The target is the Lon proteolytic domain of Lon protease 2 from Hydrogenovibrio crunogenus.

Target sequence: NQQMGTVTGLAWTSMGGATLTIEASRVHTLNRGFKLSGQLGDVMQESASIAYSYIASNLDKYKADPEFFDKAFVHLHVPDGATPKDGPSAGVTMATALLSLARNEAIKKPLAMTGELSLTGQVLPVGGIREKVIAARRVGIKELILPDENRKDYDELPDYLKEGMTLHFAKHFDDVAKLTFHI

Starting binder: HKSKEEEEKAKEEVEKYYEKKLNEIEKVAYEKFKKKGDLKRFERILENLKEFFENIIESNKEKVKEYFSQ

Backbone model:
């Protein structure tokens, strides 16, 4: 069930790896605004603001309505049980959810991702690659987007964890947008 | 020893921290919109970010208040 604004992330928590579904939705079109909900630590809140700023300033680049965030109150929800150990690793996921909403386009395949997003769109390395791969496999997701700088972490995994997986390694959010929305 | 003075100082540190984060974001976004010649949209986006951070600040101040009420 793929809805616009919905993206599957990979988290590394005290309970191990987990998938998390991040949802961006428009509350209404008469006012503008940005709200975050869920059980969120300071790092996740900072990451959400970075994702919002990056997408809002690059809507035209990603072929979305440049006025989308001028005309919409946007709600970004991160599940309550997703307190990751590795800091802002949901940044790329949140940015993808916001872009999906702004483009009115769902991700049409089972795909999961993880990565920290910088203010300029760089995809930065994260921890817990082993745990995140295991979590994706547990739910039957076999196509992943990981930070390019985590390629070594993935390559060093045992072969049984890599069987049947399709990996995409991203250096910049442009890579993520191309993979997820073909732009 | 928890005091009213310590509580107010902690709240001020919360404000200072998030104001610094907003300033960092603002600088990068400003340059992007300046290059596009669209500073009016920058101002509207910044207003959304300011409101977002005001909500974070108030939420964290409540956490400070709860800590010092124990």
């Amino acid at each position: 069930n793929q809805q616009m604004g919905t993206v599957t992330g990979l988290a590394w928590t005290s309970m191990g790896g987990a998938t998390l579904t991040i949802e961006a939705s428009r509350v209404h079109t008469l006012n503008r605004g940005f709200k975050l909900s869920g059980q969120l630590g300071d790092v996740m809140q900072e990451s959400a603001s970075i994702a919002y700023s990056y997408i809002a300033s690059n809507l035209d680049k990603y072929k979305a309505d440049p006025e989308f965030f001028d005309k919409a109150f946007v709600h970004l929800h991160v599940p309550d049980g997703a307190t990751p150990k590795d800091g802002p690793s949901a940044g790329v996921t949140m940015a993808t959810a916001l872009l999906s909403l702004a483009r009115n386009e769902a991700i049409k395949k089972p795909l999961a991702m993880t990565g920290e997003l910088s203010l300029t769109g760089q995809v930065l390395p994260v921890g817990g690659i082993r745990e995140k791969v295991i979590a994706a496999r547990r739910v039957g997701i076999k196509e992943l987007i990981l930070p390019d700088e985590n390629r070594k972490d993935y390559d060093e995994l045992p072969d049984y964890l890599k069987e049947g997986m399709t990996l995409h390694f991203a250096k910049h959010f442009d890579d993520v947008a191309k993979l997820t929305f073909h732009i | 020893h928890k005091s009213k003075e310590e509580e107010e100082k902690a709240k001020e540190e919360v404000e200072k921290y998030y104001e610094k984060k907003l300033n960092e974001i603002e600088k990068v976004a400003y340059e992007k919109f300046k290059k596009k010649g669209d500073l009016k949209r920058f101002e509207r986006i910044l207003e959304n970010l300011k409101e977002f951070f005001e909500n974070i600040i108030e939420s964290n101040k409540e956490k400070v208040k709860e800590y010092f009420s124990q």

All structures and binding effects described here are computed predictions, not measurements.

## Variant 1: positions 46 and 48

With Leu46→Lys and Asn48→Thr in the binder's second helix, predicted affinity is far higher, and this becomes the working design. Binder Asn48 lies against target Arg32, Gly33 and Tyr52, hydrogen bonding to Tyr52 and the Phe69 backbone. Threonine gives up those bonds and nestles against target Gly33, Phe34 and Tyr52, so a compact, branched side chain may fit this partly aromatic patch better than an amide. Position 46 has no steady target contact either way, though its contribution cannot be separated.

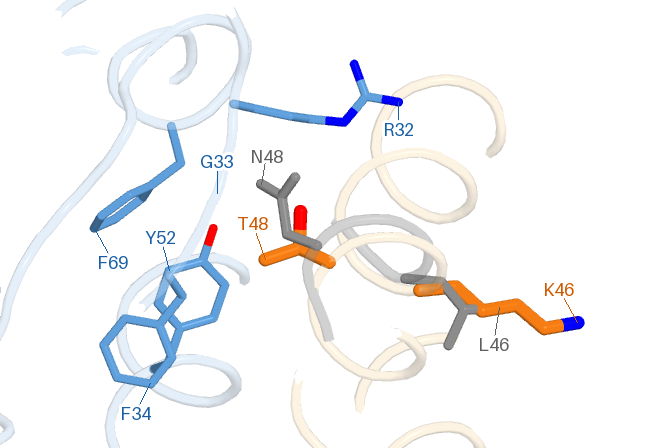
Asn48→Thr and Leu46→Lys, with old side chains gray, new ones orange, and target Arg32, Gly33, Phe34, Tyr52 and Phe69 blue. Only one of the repeated predictions is pictured each time, with dashes for its possible hydrogen bonds; the description keeps to bonds found in a majority of the models.

## Variant 2: positions 44, 47 and 53

Arg44→Asp, Glu47→Asp and Phe53→Trp leave computed binding about the same, so the working design stands. Binder position 44 loses its salt bridge to target Asp70 but retains a backbone hydrogen bond to target Arg32, which still pairs with the shortened acid at 47. Binder Trp53 keeps contact with target Ser49, adds a hydrogen bond to it and reaches target Glu46. Gains and losses may cancel, or each may matter little.

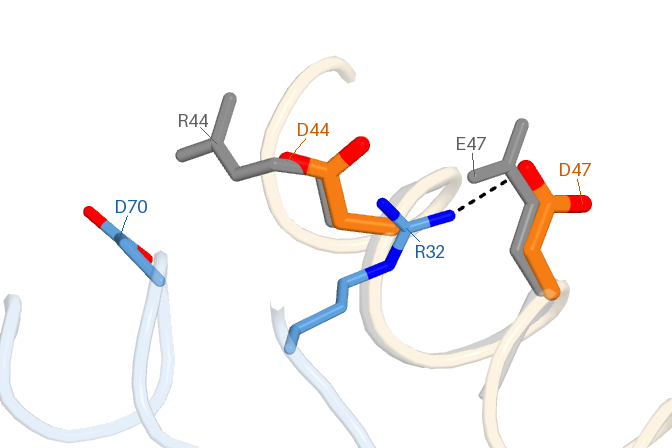
Arg44→Asp and Glu47→Asp with target Arg32 and Asp70.

## Variant 3: positions 21 and 49

After Lys21→His and Leu49→Thr, computed binding goes down sharply, and both are discarded. In the working design, Lys21 rests on target Glu46 and Leu49 on target Ser49 and Ser53. The variant cannot be placed reliably on the target, leaving no new contacts to interpret. Threonine is shorter and less helix-friendly than leucine, but either edit could be responsible.

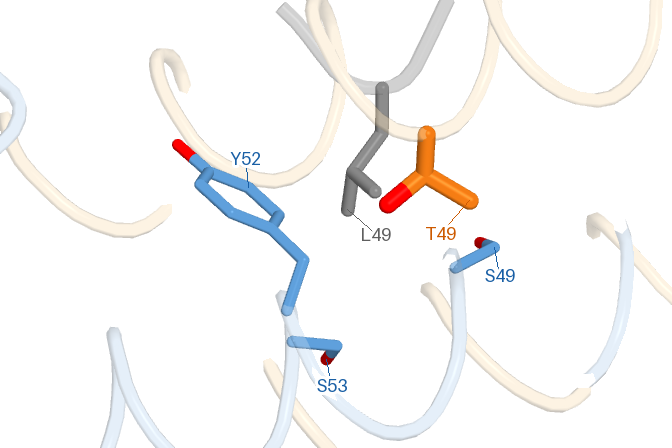
Leu49→Thr with target Ser49, Tyr52 and Ser53.

## Variant 4: positions 17, 23 and 48

The combination of Tyr17→Arg, Asn23→Lys and Thr48→Ile is inferior by the score and is dropped. Binder Arg17 replaces a glancing contact with target Glu46 by a salt bridge to target Asp42, while position 23 stays off the interface. The binder shifts, and its Ile48 leaves target Gly33 and Phe34 for Arg32, Phe69 and Asp70, still touching Tyr52. Isoleucine may be too bulky for threonine's niche, although Arg17 could also drive the shift.

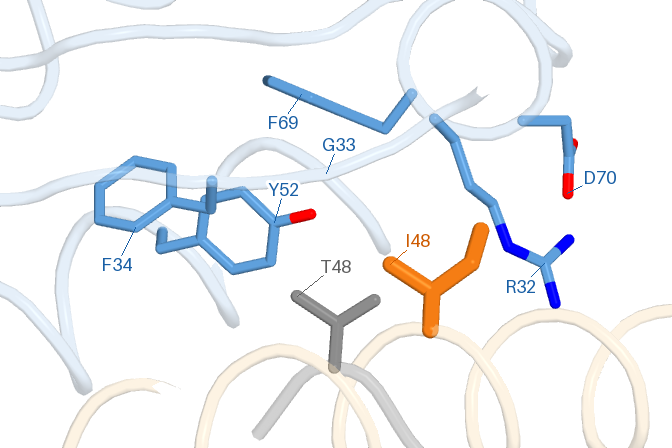
Thr48→Ile with target Arg32, Gly33, Phe34, Tyr52, Phe69 and Asp70.

## Variant 5: positions 21, 33 and 45

Lys21→Arg, Phe33→Gly and Ile45→Leu give a much lower predicted affinity, and none is kept. The original side chains meet target Glu46, Ser57 and the Tyr52/Ala56 patch, respectively, whereas the variant has no dependable binding arrangement. Glycine is a plausible culprit because it removes an aromatic ring and tends to loosen helices, but it is not tested alone.

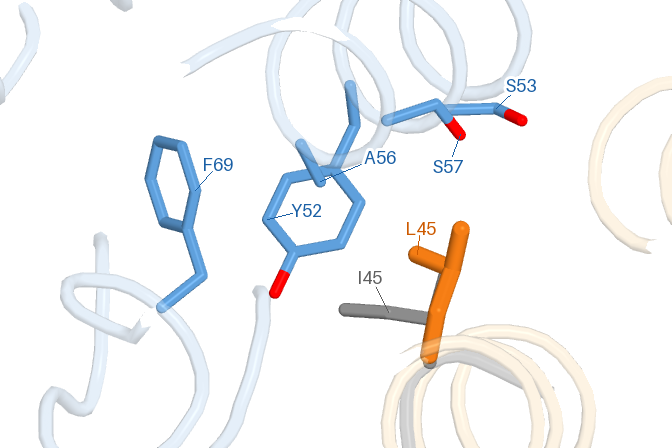
Ile45→Leu with target Tyr52, Ser53, Ala56, Ser57 and Phe69.

## Variant 6: positions 41, 45 and 56

With Arg41→Leu, Ile45→Leu and Ile56→Ser, computed binding goes down, so the working design is unchanged. Binder Leu41 still touches target Glu67 and Asp70 but cannot reproduce arginine's salt bridge to Asp70 or hydrogen bond to the target's Pro66 backbone. Binder Leu45 adds target Ser53 to its neighbors, and Ser56 hydrogen bonds to target Gln45 where isoleucine leaned against it. The cost may lie in lost polar bonds at 41, reduced nonpolar surface at 56, or the combination.

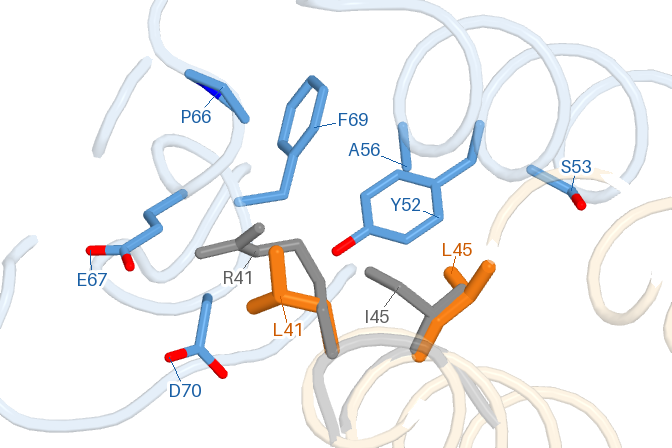
Arg41→Leu and Ile45→Leu with target Tyr52, Ser53, Ala56, Pro66, Glu67 and Asp70.

## Variant 7: positions 24, 36 and 45

This variant carries Glu24→Trp, Lys36→Arg and Ile45→Leu. Predicted affinity is lower, and it is set aside. Binder Trp24 settles against target Leu119, which glutamate only grazed, and Leu45 retains target Tyr52 and Ala56. Binder Arg36 keeps the hydrogen bond to the target's Ser57 backbone but loses the salt bridge to target Asp60, which pairs with binder Arg41 instead. That rearrangement may outweigh the added packing: conserving a charge need not conserve its partner.

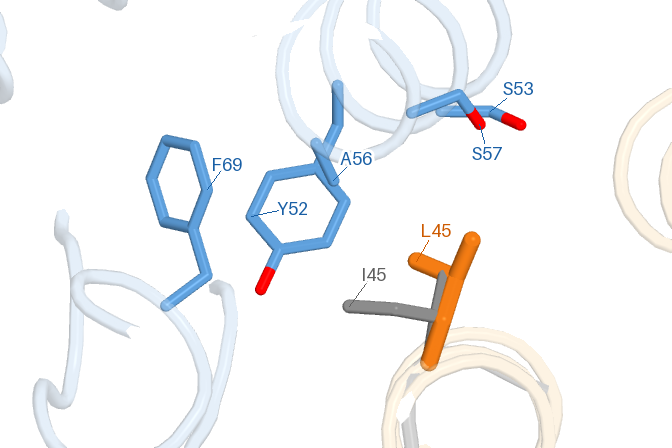
Ile45→Leu shown with target Tyr52, Ser53, Ala56, Ser57 and Phe69.

## Variant 8: positions 33 and 60

Phe33→Leu with Asn60→Gln is inferior by the score and is not adopted. Binder Leu33 still meets target Ser57, and Gln60 preserves the hydrogen bond to target Asp42 while adding packing there. These contacts do not explain the decline. Nearby, binder Lys32 loses target Ser57 and binder Ile45 loses target Tyr52, so the phenyl ring may help position its neighbors.

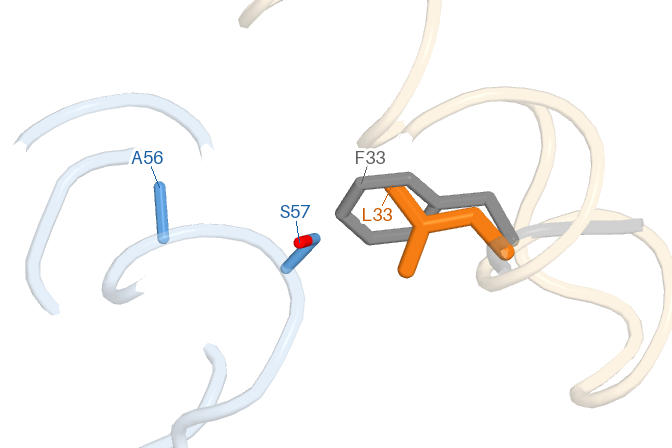
Phe33→Leu with target Ala56 and Ser57.

## Variant 9: positions 36 and 41

Lys36→His and Arg41→His send computed binding far down, and neither is retained. Binder position 36 loses both the target's Ser57 backbone and its Asp60. Binder His41 touches target Glu67 but offers target Asp70 a hydrogen bond in place of a salt bridge. Histidine is shorter and mostly neutral, so it probably serves this acidic stretch poorly when it replaces both positive residues.

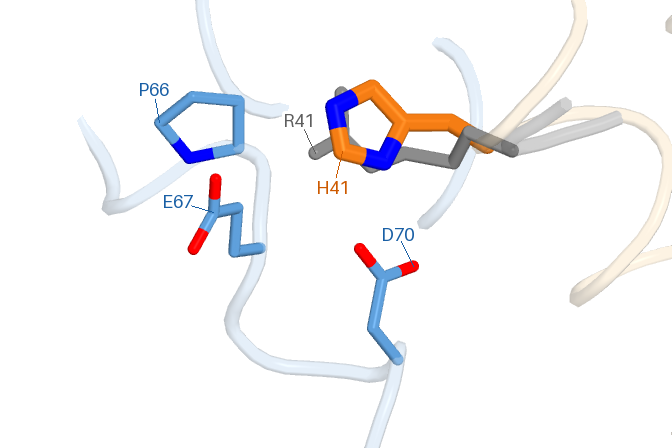
Arg41→His with target Pro66, Glu67 and Asp70.

## Variant 10: positions 41, 44 and 56

With Arg41→Met, Arg44→Lys and Ile56→Leu, predicted affinity is slightly higher, and all three enter the working design. Binder Met41 lies against target Asp70 without arginine's polar bonds, so charge at 41 appears dispensable. Binder Lys44 maintains the salt bridge to that aspartate and avoids the close approach of like charges at target Arg32. Binder Leu56 covers target Gln45 as isoleucine did. Reduced repulsion might help, but the small gain belongs to the set.

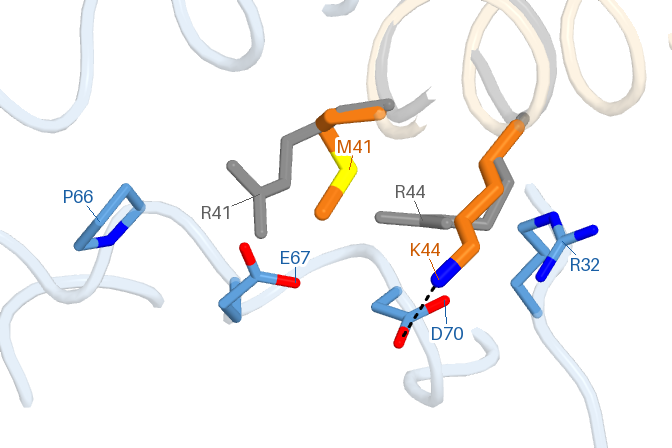
Arg41→Met and Arg44→Lys with target Arg32, Pro66, Glu67 and Asp70.

## Variant 11: positions 11, 44 and 56

Lys11→Val, Lys44→Arg and Leu56→Asp make a variant that is far inferior by the score and goes no further. Binder position 11 has no steady target partner, and Arg44 reproduces lysine's contacts. Binder Asp56, however, abandons target Gln45 and puts a negative charge near target Asp42. Binder Tyr17 and Tyr18 also lose target Glu46. Repulsion combined with lost packing at 56 is the likeliest explanation.

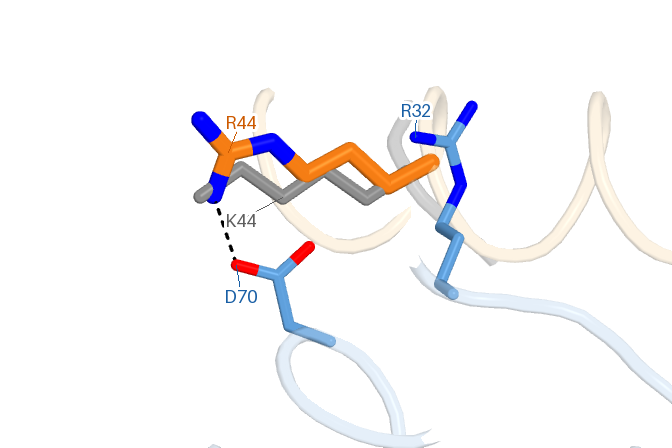
Lys44→Arg with target Arg32 and Asp70.

## Variant 12: positions 41, 44 and 60

After Met41→Arg, Lys44→Arg and Asn60→Gln, predicted affinity is essentially unchanged, and the working design stays. Binder Arg41 gains salt bridges to target Glu67 and Asp70 and a hydrogen bond to the Pro66 backbone, while Arg44 keeps lysine's salt bridge. Target Asp42, meanwhile, loses its hydrogen bond from binder position 60 and its salt bridge to binder Lys63. Changes at opposite ends of the interface may offset each other.

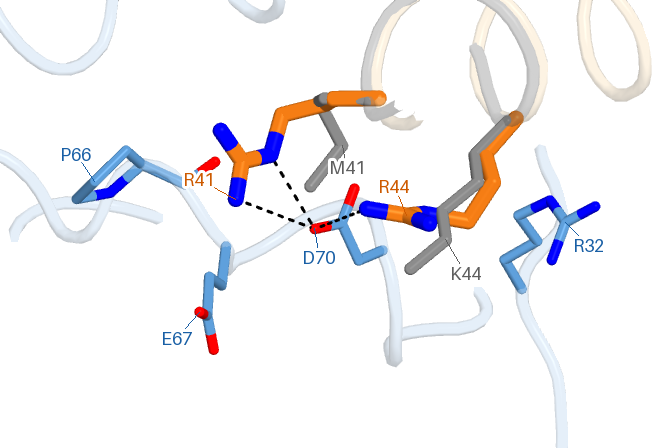
Met41→Arg and Lys44→Arg with target Arg32, Pro66, Glu67 and Asp70.

## Variant 13: positions 28 and 32

With Val28→Trp and Lys32→Leu, computed binding goes down steeply, and the pair is discarded. Beforehand, binder Val28 touches target Leu119, and Lys32 lies along target Ser57 while hydrogen bonding to target Asn58. No trustworthy placement emerges afterward. Tryptophan might crowd the site and leucine's side chain cannot hydrogen bond, but both explanations remain conjecture.

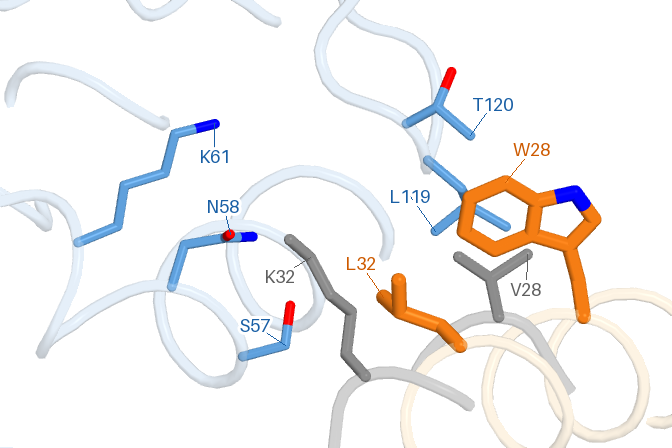
Lys32→Leu and Val28→Trp with target Ser57, Asn58, Lys61, Leu119 and Thr120.

## Variant 14: positions 41, 48 and 56

Met41→Arg, Thr48→Asn and Leu56→Ile restore three starting residues. Predicted affinity is much lower, so the working design holds. Binder Arg41 regains salt bridges to target Glu67 and Asp70, and Ile56 still meets target Gln45. Binder Asn48 hydrogen bonds to target Arg32 and Tyr52 but leaves Gly33 and Phe34. Since variant 1 has Arg41 and Ile56 and trails only slightly, position 48 probably accounts for most of the drop, with fit counting for more than added hydrogen bonds.

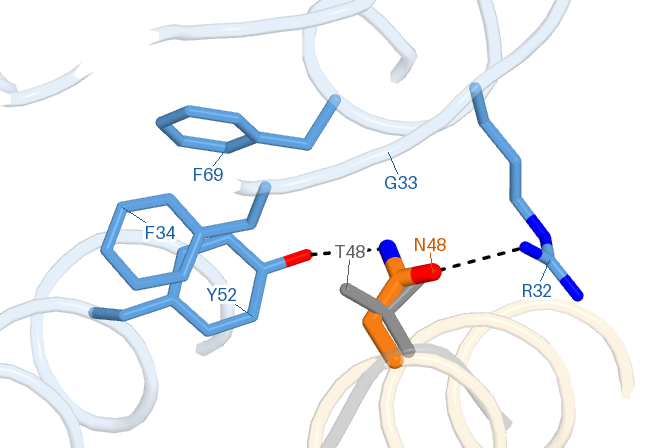
Thr48→Asn with target Arg32, Gly33, Phe34, Tyr52 and Phe69.

## Variant 15: positions 32, 38 and 53

Together, Lys32→His, Asp38→Lys and Phe53→Gln are far inferior by the score and are dropped. In the working design, Lys32 engages target Ser57 and Asn58, the loop residue Asp38 sits near the like-charged target Glu67, and Phe53 covers target Ser49. The variant's position is too uncertain to assign contacts. Any benefit from reversing the loop charge may be overwhelmed by losing lysine's reach or phenylalanine's surface.

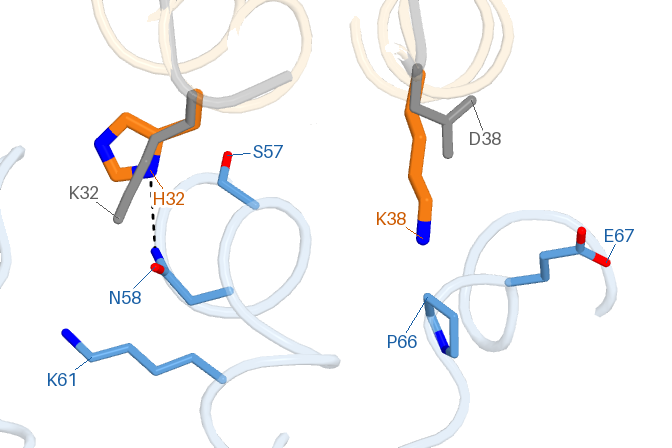
Lys32→His and Asp38→Lys with target Ser57, Asn58, Lys61, Pro66 and Glu67.

## Variant 16: positions 11, 33 and 44

Lys11→Leu, Phe33→Trp and Lys44→Arg bring computed binding down by a large margin, and none is kept. Binder Leu11 remains off the interface, Trp33 adds a hydrogen bond to its existing partner, target Ser57, and Arg44 brings its charge near target Arg32. Binder Lys32 stops resting on that serine, and binder Tyr17 loses target Glu46. Because Arg44 is tolerated in variant 12, the larger ring is a likelier cause, though an indirect effect from position 11 is possible.

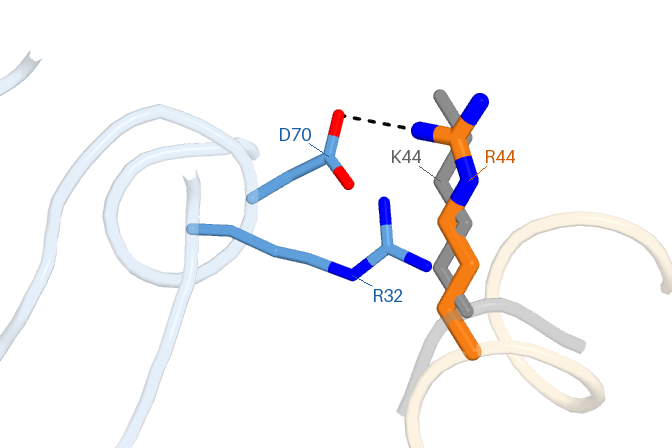
Lys44→Arg shown with target Arg32 and Asp70.

## Variant 17: positions 38, 41 and 60

With Asp38→Gln, Met41→Arg and Asn60→Gln, predicted affinity is probably lower, and the working design is retained. Binder Gln38 removes a negative charge near target Glu67, and Arg41 pairs with target Glu67 and Asp70. Binder Gln60 only brushes target Asp42, which loses its hydrogen bond and its salt bridge to binder Lys63. As in variant 12, weakening that end may undo gains at the other.

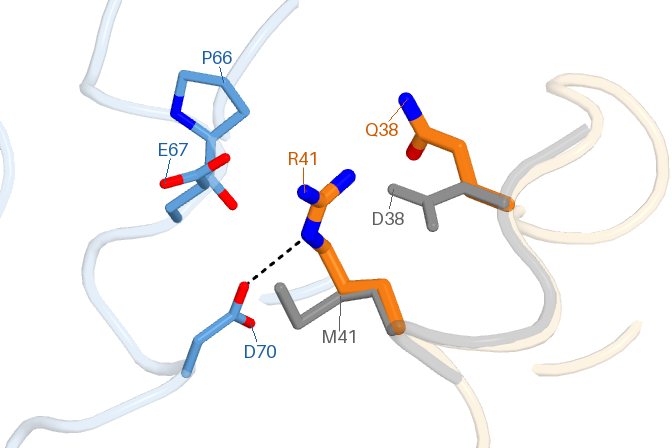
Met41→Arg and Asp38→Gln with target Pro66, Glu67 and Asp70.

## Variant 18: positions 29, 44 and 45

The combination of Ala29→Met, Lys44→Arg and Ile45→Leu is superior by the score and becomes the working design. Binder Met29 rests against target Ser53, which alanine scarcely reached. Binder Leu45 moves from target Tyr52 and Ala56 to Phe69, while Arg44 keeps the salt bridge to target Asp70 despite nearing the charge of target Arg32. The edits at 44 and 45 both appear in earlier variants without a gain, suggesting that methionine fills a gap, perhaps in concert with leucine. No variant isolates it.

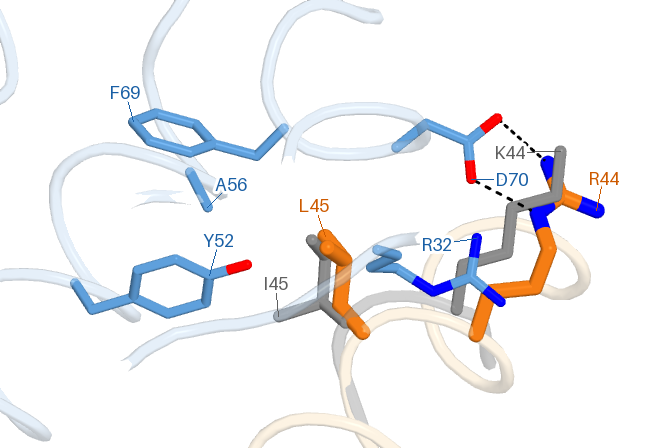
Lys44→Arg and Ile45→Leu with target Arg32, Tyr52, Ala56, Phe69 and Asp70.

## What the predictions favor

Variant 18 is the best design overall, with far higher predicted affinity than the start. It carries Ala29→Met, Arg41→Met, Ile45→Leu, Leu46→Lys, Asn48→Thr and Ile56→Leu.

Final binder: HKSKEEEEKAKEEVEKYYEKKLNEIEKVMYEKFKKKGDLKMFERLKETLKEFFENLIESNKEKVKEYFSQ

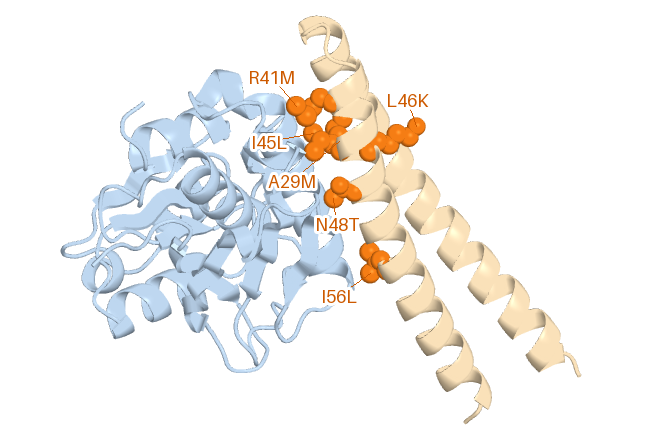
The whole final complex, with the target pale blue, the binder pale orange and side chains that differ from the start as orange spheres.

At the center, the predictions favor close packing. The clearest preference is for compact threonine at binder position 48, against target Gly33, Phe34 and Tyr52. Nonpolar binder residues extend that surface: Met29 on target Ser53, Leu45 on target Phe69, Leu49 on target Tyr52, Phe52 and Phe53 around target Ser49, and Leu56 on target Gln45. Binder Ile25 and Val28 cover target Leu119, and Phe33 meets target Ser57.

Around the edges, the favored design supplies polar partners. Binder Lys36, Arg44 and Glu47 pair with target Asp60, Asp70 and Arg32, respectively, and binder Lys32 bonds to target Asn58. Binder Tyr17 and Lys21 engage target Glu46, while binder Asn60 and Lys63 hold target Asp42. Position 41 accommodates methionine or arginine.

The predictions disfavor binders with asparagine or isoleucine at 48, an acid at 56, histidines at both 36 and 41, or replacements for Lys32 or Phe33. Since every variant combines edits, these preferences are inferences, but extra hydrogen bonds repeatedly fail to raise computed binding when existing packing is lost.